# Mutating a nanobody against an HxlR family transcriptional regulator

The target was an HxlR family transcriptional regulator from Micrococcales, possibly a single domain of it: MSTYGQFCGVARALDVVGERWTLLLVRELLVAPRRFTDLRDGLPGIAPNLLSRRLTALQDAGVVERRLADRGTVYALTPWGEELRGVVRELVRWAARSMAGGPAPDDAFHPEWLVVAMDALLDDVRTPRPVRVAVHVDGWWGTLDAGPDGVRVATGRPDDRPVDATVSAPGPLLLGVASGAVPFASLATAGLVSGDADAAQAVLAAHV

The binder began as this nanobody: EVQLVESGGGLVQAGGSLRLSCVASGITIGGALLAWYRQPPGNERDWVATIYYGYTTYADSVKGRFTVSRDNAKNTLYLQMNSLEPEDTATYYCWDALREIWGQGTLVTVSS

In silico complex, binder last:
């Protein structure tokens, strides 16, 4: 592994995660442990040999580990690797302004990327009582569980408890609302919110 | 200036069909978040259907009967209404949700 040879936190971090694709690989693993083929599919355009090299480097650095799962080996973040969540959050927050114009025509969008993006964009959101909002994007479901301690973002409908609201929208519009680039009223008046619209707004647009 | 102008309303018998048009001027409808609303006599405006790029969604009361579409070359939003019922009688409006612009409305009357 190449190093900058600098006693500097930024330089040390980049020695570990500064190669192309590496932080996007961390993004995928922040969602869930994943098989190699799932990681490749979540990183459009990565060559399999490069993915293998990035995973080996992260394992050697203590950021990633292999685990046995029901259907074979998966890759997962170690406890130290999980601490990169804060780094990824700040990258999302920093980049959000540059995304205000929406997607380019050929941009890829995978709905599961919303787990990391919403975790970052809603990090400051608090509600005085528990509020649950379901989001539905192109067949993908996610759940936003808000409360006094913050918002938890997860894939799927995690249990039988009812939701306060459901937002069914294209991913770019949902990101636009969470980042403040699109007013919540645009979703609501376009018929994209069902249930308790005030609850949905309190979770998705509290800080805007 | 920016305008949305609806047309195609009229009187139709129950079971019939109509196609409504909403022509935009002063903007392009590419990239717009567009919806149809309707206001039955003596009632509030109700959401009917929404289109954004290839994404469409419908109110439960019109699913399977109504289809929203657009023609970017003509800068026009459409609402195809089939199997019309007397309960579909309303003034129909197009709405640009991002720009917050209403059209003037077109009246649809469905007789039994």

The site lay near the target's C-terminus and was mostly nonpolar. It took in L173, S186, T189 and A190 on helices, S168 and A169 on a strand, and P170, V182, G191, L192 and V193 in loops. Numbering is sequential along each chain, with no antibody scheme applied.

All structures and outcomes were computed rather than measured, with each mutation's effect inferred from how a structure prediction model scored the interface.

Let's start with how the nanobody sat. Its L33, in CDR1, rested on the target's L173, S186 and A190, while Y52 and Y55 of CDR2 flanked the target's P170. The binder's Y37, W47, T50, Y55 and W95 made hydrogen bonds to the target's backbone, and the backbone of its A97 made one to the target's S186. Each candidate was compared with the best design up to that point, which we'll call the parent sequence.

## L98→Y

The first candidate, L98→Y in CDR3, was far inferior by the score. The leucine had only grazed the target's V182 and S186, and with tyrosine the model found no convincing way to dock the binder. Those light contacts don't explain so large a loss, though tyrosine's polar hydroxyl may have been hard to accommodate. L98 stayed.

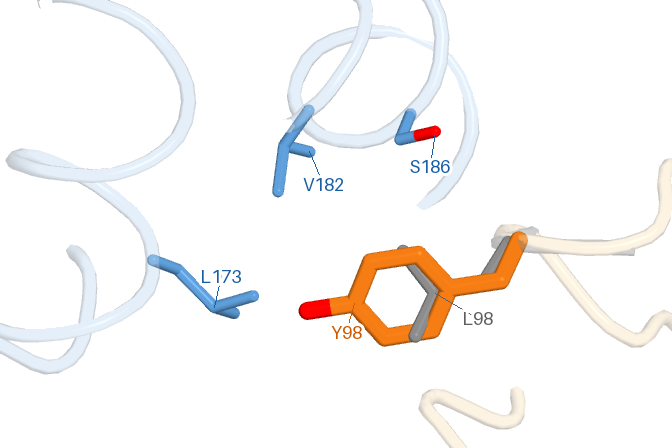
L98→Y is overlaid on the parent's pose near target L173, V182 and S186, with the old side chain in gray, the new one in orange and the target's residues in blue. Throughout, dashed lines are the polar contacts of just the one model drawn; the description keeps to bonds found in a majority of the models.

## Y55→I

With Y55→I in CDR2, predicted affinity decreased sharply. The tyrosine had done two jobs, lying against the target's P170 and L192 and hydrogen bonding to the backbone of its S168. The isoleucine candidate had no reliable pose and was dropped. Isoleucine is nonpolar, but it has neither a flat ring nor a hydroxyl, so it could probably do neither job well.

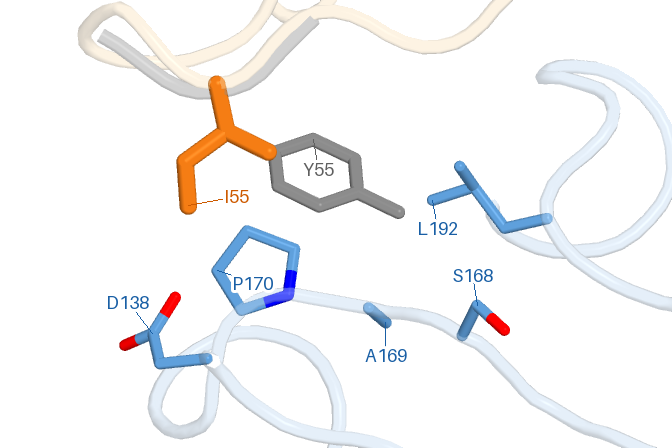
Y55→I is overlaid on the parent's pose beside target S168, A169, P170 and L192.

## Y55→S

Y55→S was predicted to weaken binding greatly. Serine still touched the target's P170, but the contact with L192 and the hydrogen bond to S168 were gone. The binder's T57 now leaned on the target's L192, which was not enough to compensate. Serine has a hydroxyl too, but presumably holds it too close to its own backbone to reach the same partner. The tyrosine was kept.

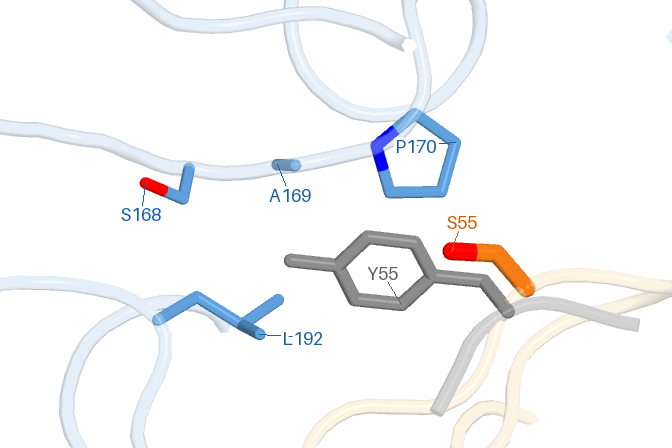
Y55→S is shown with target S168, A169, P170 and L192.

## Y55→L

Y55→L was computed to be strongly unfavorable. No dependable complex emerged to replace the one in which tyrosine met the target's S168, P170 and L192. Leucine branches farther from the backbone than isoleucine, so the two results together suggested that aliphatic bulk of either shape was insufficient here. The parent sequence was still the starting design.

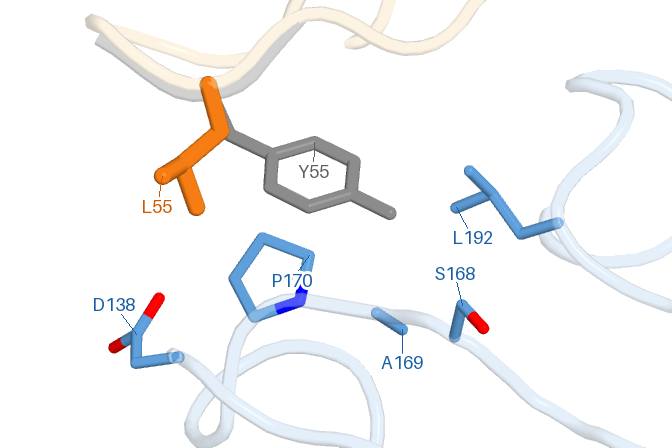
Y55→L is placed on the parent's pose among target S168, A169, P170 and L192.

## L98→F

Back in CDR3, L98→F was predicted to strengthen binding. Where leucine had brushed the target's V182 and S186, phenylalanine settled against both and also reached L173. The broad ring probably covered this largely nonpolar patch more fully. Now recall the tyrosine at this position: it differs only by a hydroxyl, which points to that group's polarity or added length as the trouble. This candidate became the parent sequence.

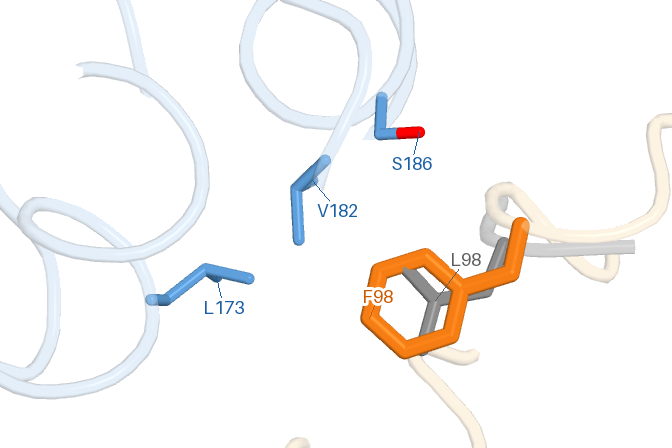
L98→F is shown beside target L173, V182 and S186.

## Y55→S in the F98 background

When Y55→S was made in the new parent sequence, predicted affinity again fell steeply. The tyrosine here had touched the target's A169 as well as P170 and L192, and had kept its hydrogen bond to S168. With serine, the model could not place the binder with confidence. The extra packing in CDR3 evidently did not cover for this loss in CDR2, and Y55 remained.

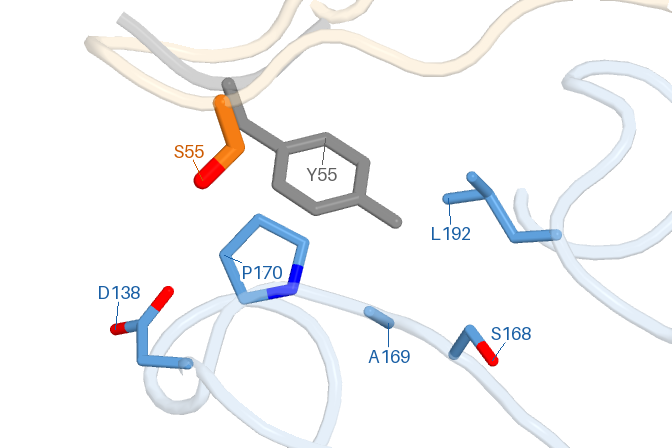
Y55→S is shown near target S168, A169, P170 and L192.

## W95→S

W95→S, in CDR3, left the score essentially unchanged. That may surprise you, because the tryptophan had lain against the target's T189 and hydrogen bonded to it, including to its backbone, whereas serine hardly reached it. However, the binder's A97 picked up contacts with the target's T189 and A190, which may have offset the loss. A well-connected residue can therefore be replaceable. With nothing gained, W95 was retained.

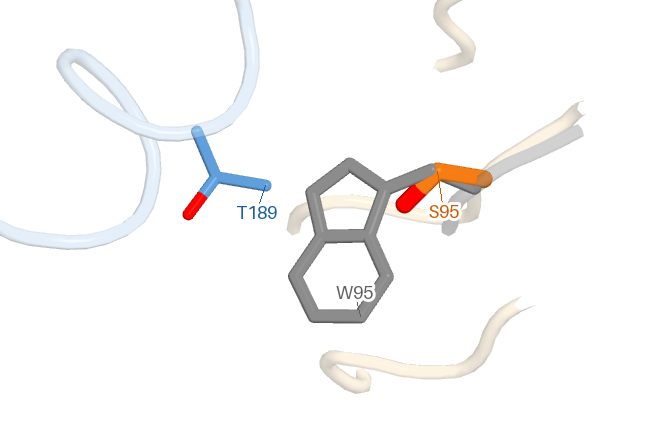
W95→S is shown next to target T189.

## L33→W

In CDR1, L33→W proved far inferior by the score. The leucine had nestled among the target's L173, S186 and A190, and the tryptophan candidate yielded no trustworthy pose. A rigid double ring was plausibly too much for a space that leucine already fitted. The mutation was discarded.

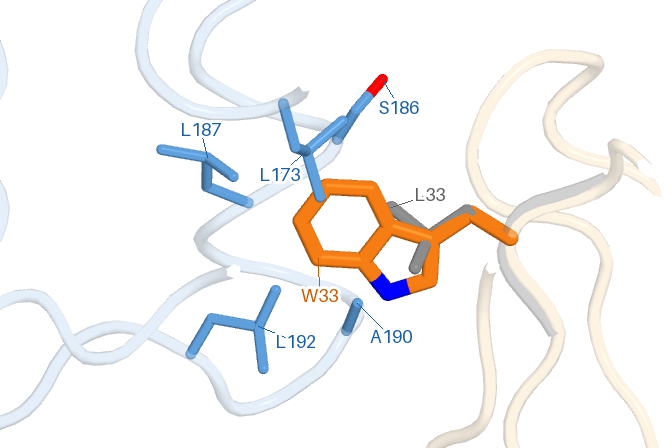
L33→W is overlaid on the parent's pose with target L173, S186, L187, A190 and L192.

## T57→M

T57→M, in CDR2, made no appreciable difference to predicted affinity. Threonine had been at the fringe of the target's L192, and the longer methionine lay against both L192 and S168. Meanwhile the binder's Y55 gained a hydrogen bond to the backbone of the target's A169 but lost contact with L192, and the binder's A97 lost its bond to the target's S186. The gains and losses seemed to cancel, so T57 stayed.

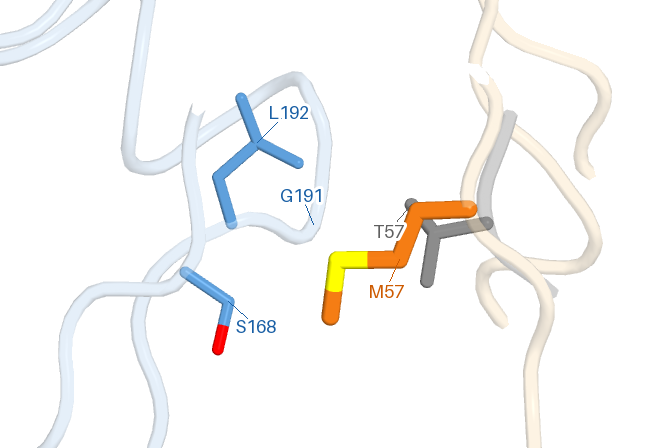
T57→M is shown with target S168, G191 and L192.

## L33→M

L33→M was predicted to weaken binding severely. Leucine's seat on the target's L173, S186 and A190 gave way to a complex the model could not resolve. Methionine is about the same size and also nonpolar, so I would suspect shape: a flexible, unbranched chain may not fill the space as leucine's forked tip did. L33 was kept.

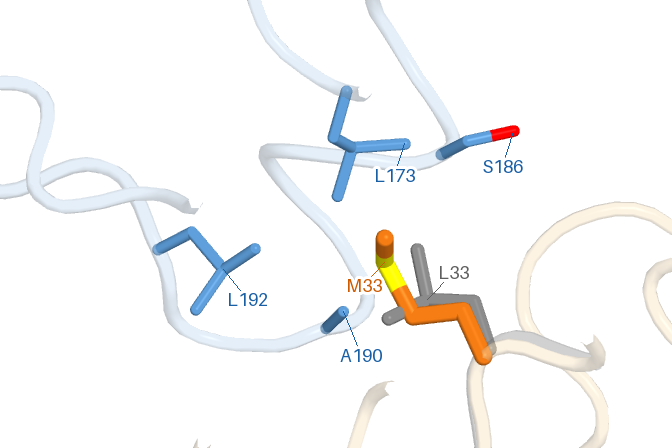
L33→M is placed on the parent's pose beside target L173, S186, A190 and L192.

## L33→I

L33→I was computed to be highly unfavorable and was rejected. No credible pose remained, so we cannot say what became of the contacts with the target's L173, S186 and A190. Isoleucine has exactly leucine's atoms, with the branch moved one carbon toward the backbone. That suggested the placement of the bulk mattered as well as its amount.

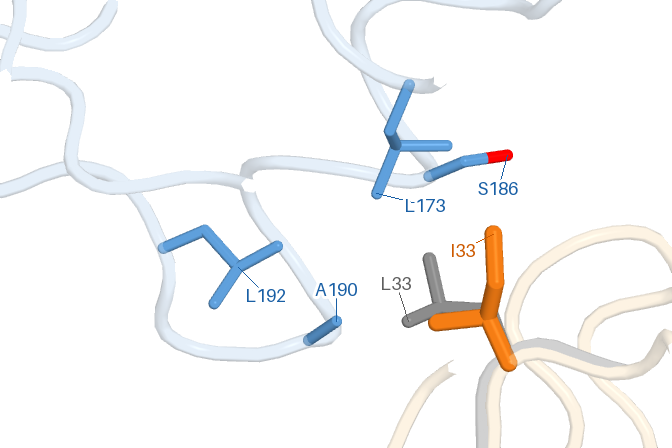
L33→I is overlaid on the parent's pose near target L173, S186, A190 and L192.

## L33→V

Predicted affinity decreased greatly with L33→V. Valine held on to the target's L173 and S186 but lost A190, and the binder shifted. The binder's Y52 moved from the target's P170 to P172, and its Y55 lost both the hydrogen bond to the target's S168 and the contact with A169.

New contacts did appear, with the binder's W47 on the target's L192 and its Y53 bonded to the backbone of the target's G101, but they did not make up the difference. Leucine, which stayed, may have helped hold CDR2 in register.

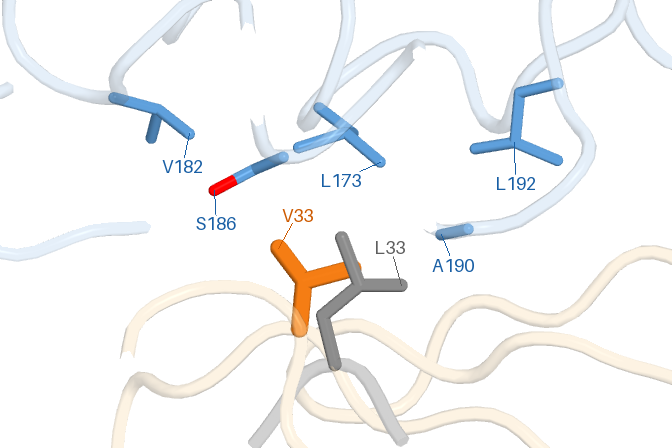
L33→V is shown with target L173, V182, S186, A190 and L192.

## F98→Q

F98→Q, in CDR3, came out far inferior by the score. Glutamine lost the target's L173 and only skimmed V182 and S186, as might be expected of a polar amide on a mostly nonpolar patch. Farther off, the binder's Y55 let go of the target's L192, while its Y52 reached the target's P172 and its Y53 met the target's G101 and G102. Once again, new contacts elsewhere accompanied a poorer result. F98 was retained.

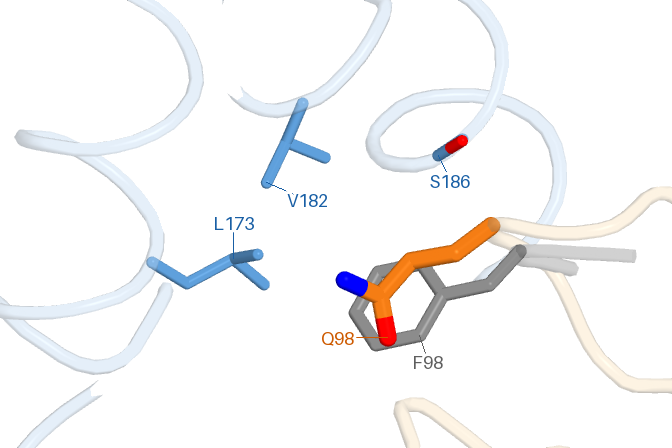
F98→Q is shown beside target L173, V182 and S186.

## T57→K

With T57→K in CDR2, predicted affinity increased. Threonine had scarcely met the target's L192, but lysine stretched along S168 and L192 and hydrogen bonded to the backbone of G191. The binder's A97 lost its bond to the target's S186.

Compare methionine, which had made the same packing contacts and lost the same A97 bond for no net change. Lysine adds an amino group that can donate to a backbone carbonyl, and it left the binder's Y55 in contact with the target's L192. Either could account for the difference. The parent sequence now carried L98→F/T57→K.

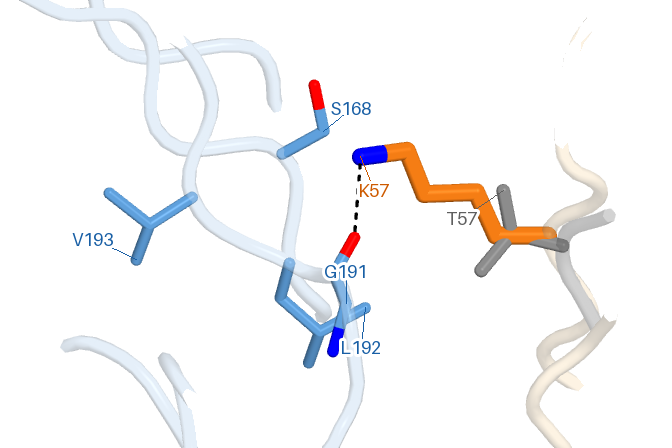
T57→K is shown with target S168, G191, L192 and V193.

## Y55→R

Y55→R was predicted to weaken binding drastically. The tyrosine had still been bonded to the target's S168 and packed against A169, P170 and L192, while arginine gave no reliable docking. Arginine is long and can donate hydrogen bonds, but its flexible, charged side chain was probably a poor substitute for an aromatic ring against proline and leucine. Y55 stayed.

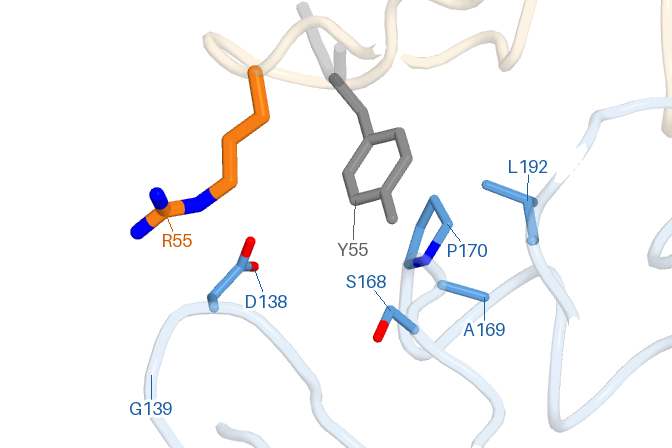
Y55→R is shown near target D138, S168, A169, P170 and L192.

## T50→F

T50→F, also in CDR2, was computed to be very unfavorable. In the parent sequence, threonine hydrogen bonded to the backbone of the target's A190 and touched L192. Phenylalanine left the binding mode uncertain and was not adopted. It removes the hydroxyl and adds considerable bulk, and this one candidate could not separate those effects.

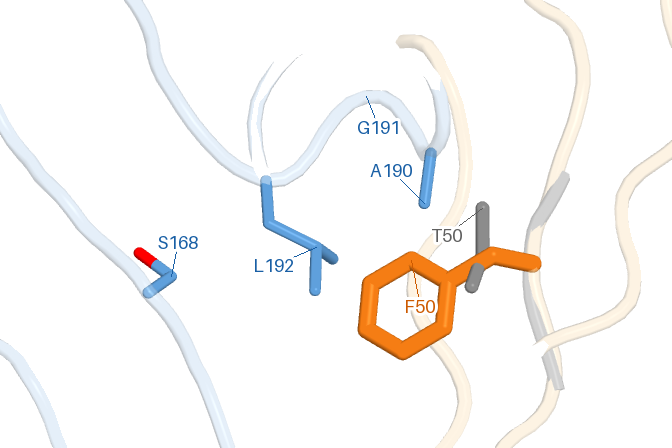
T50→F is overlaid on the parent's pose with target S168, A190, G191 and L192.

## L33→F

For L33→F, predicted affinity dropped a long way. Leucine had kept its place on the target's L173, S186 and A190, but phenylalanine produced no convincing complex, so the parent sequence stood. The ring that suited binder position 98 apparently did not fit here, although both positions faced the target's L173 and S186.

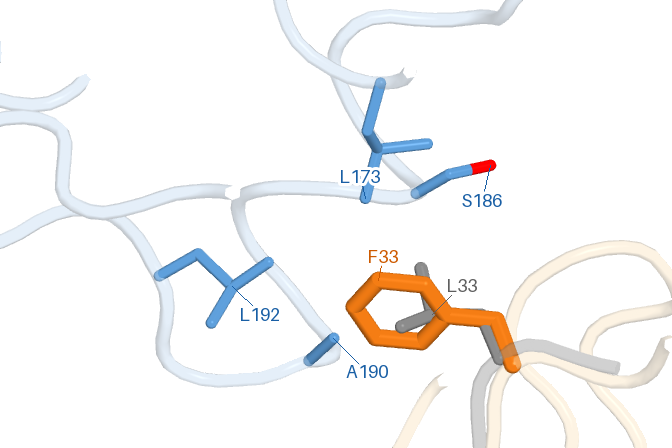
L33→F is placed on the parent's pose beside target L173, S186, A190 and L192.

## The resulting design

The best design carried L98→F/T57→K: EVQLVESGGGLVQAGGSLRLSCVASGITIGGALLAWYRQPPGNERDWVATIYYGYTKYADSVKGRFTVSRDNAKNTLYLQMNSLEPEDTATYYCWDAFREIWGQGTLVTVSS

It was far superior to the starting design by the score, and its interface was modelled with confidence. Both mutations had turned a glancing contact into a fuller one. In this complex, the binder's F98 lay on the target's L173 and S186, though its earlier contact with V182 was no longer evident.

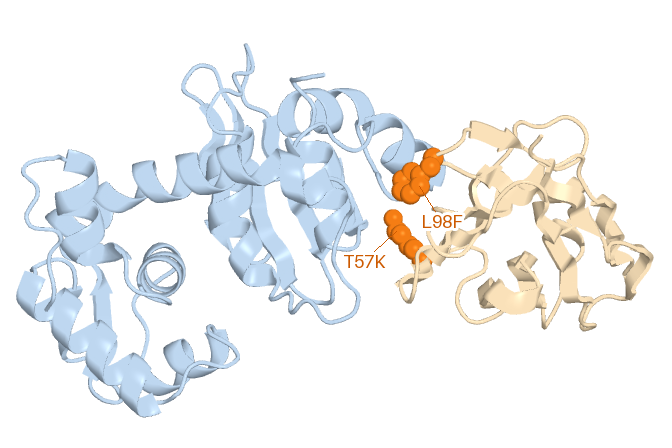
The whole final complex is shown with the target in pale blue, the binder in pale orange and the side chains that differ from the start as orange spheres.

## What this target wanted from a binder

The predictions favored two anchors left as they were. One was leucine at binder position 33, fitted against the target's L173, S186 and A190, where larger, smaller and similarly sized replacements all fared much worse. The other was tyrosine at position 55, combining a ring against the target's P170 and L192 with a hydrogen bond to the backbone of S168. Aliphatic, small polar and charged substitutes there were all disfavored.

Around those anchors, the predictions favored phenylalanine at binder position 98, without a polar tip like that of tyrosine or glutamine. They preferred lysine at 57, long enough to pack and able to bond to the target's G191 backbone, and the small, hydrogen-bonding threonine over a bulky ring at 50. Position 95 tolerated serine. The binder's Y37, W47 and Y52 also contributed contacts, but were never varied.

Overall, the predictions favored closely fitted nonpolar packing together with hydrogen bonds to the target's backbone. The changes to avoid were those that disturbed that fit, even when new contacts formed elsewhere.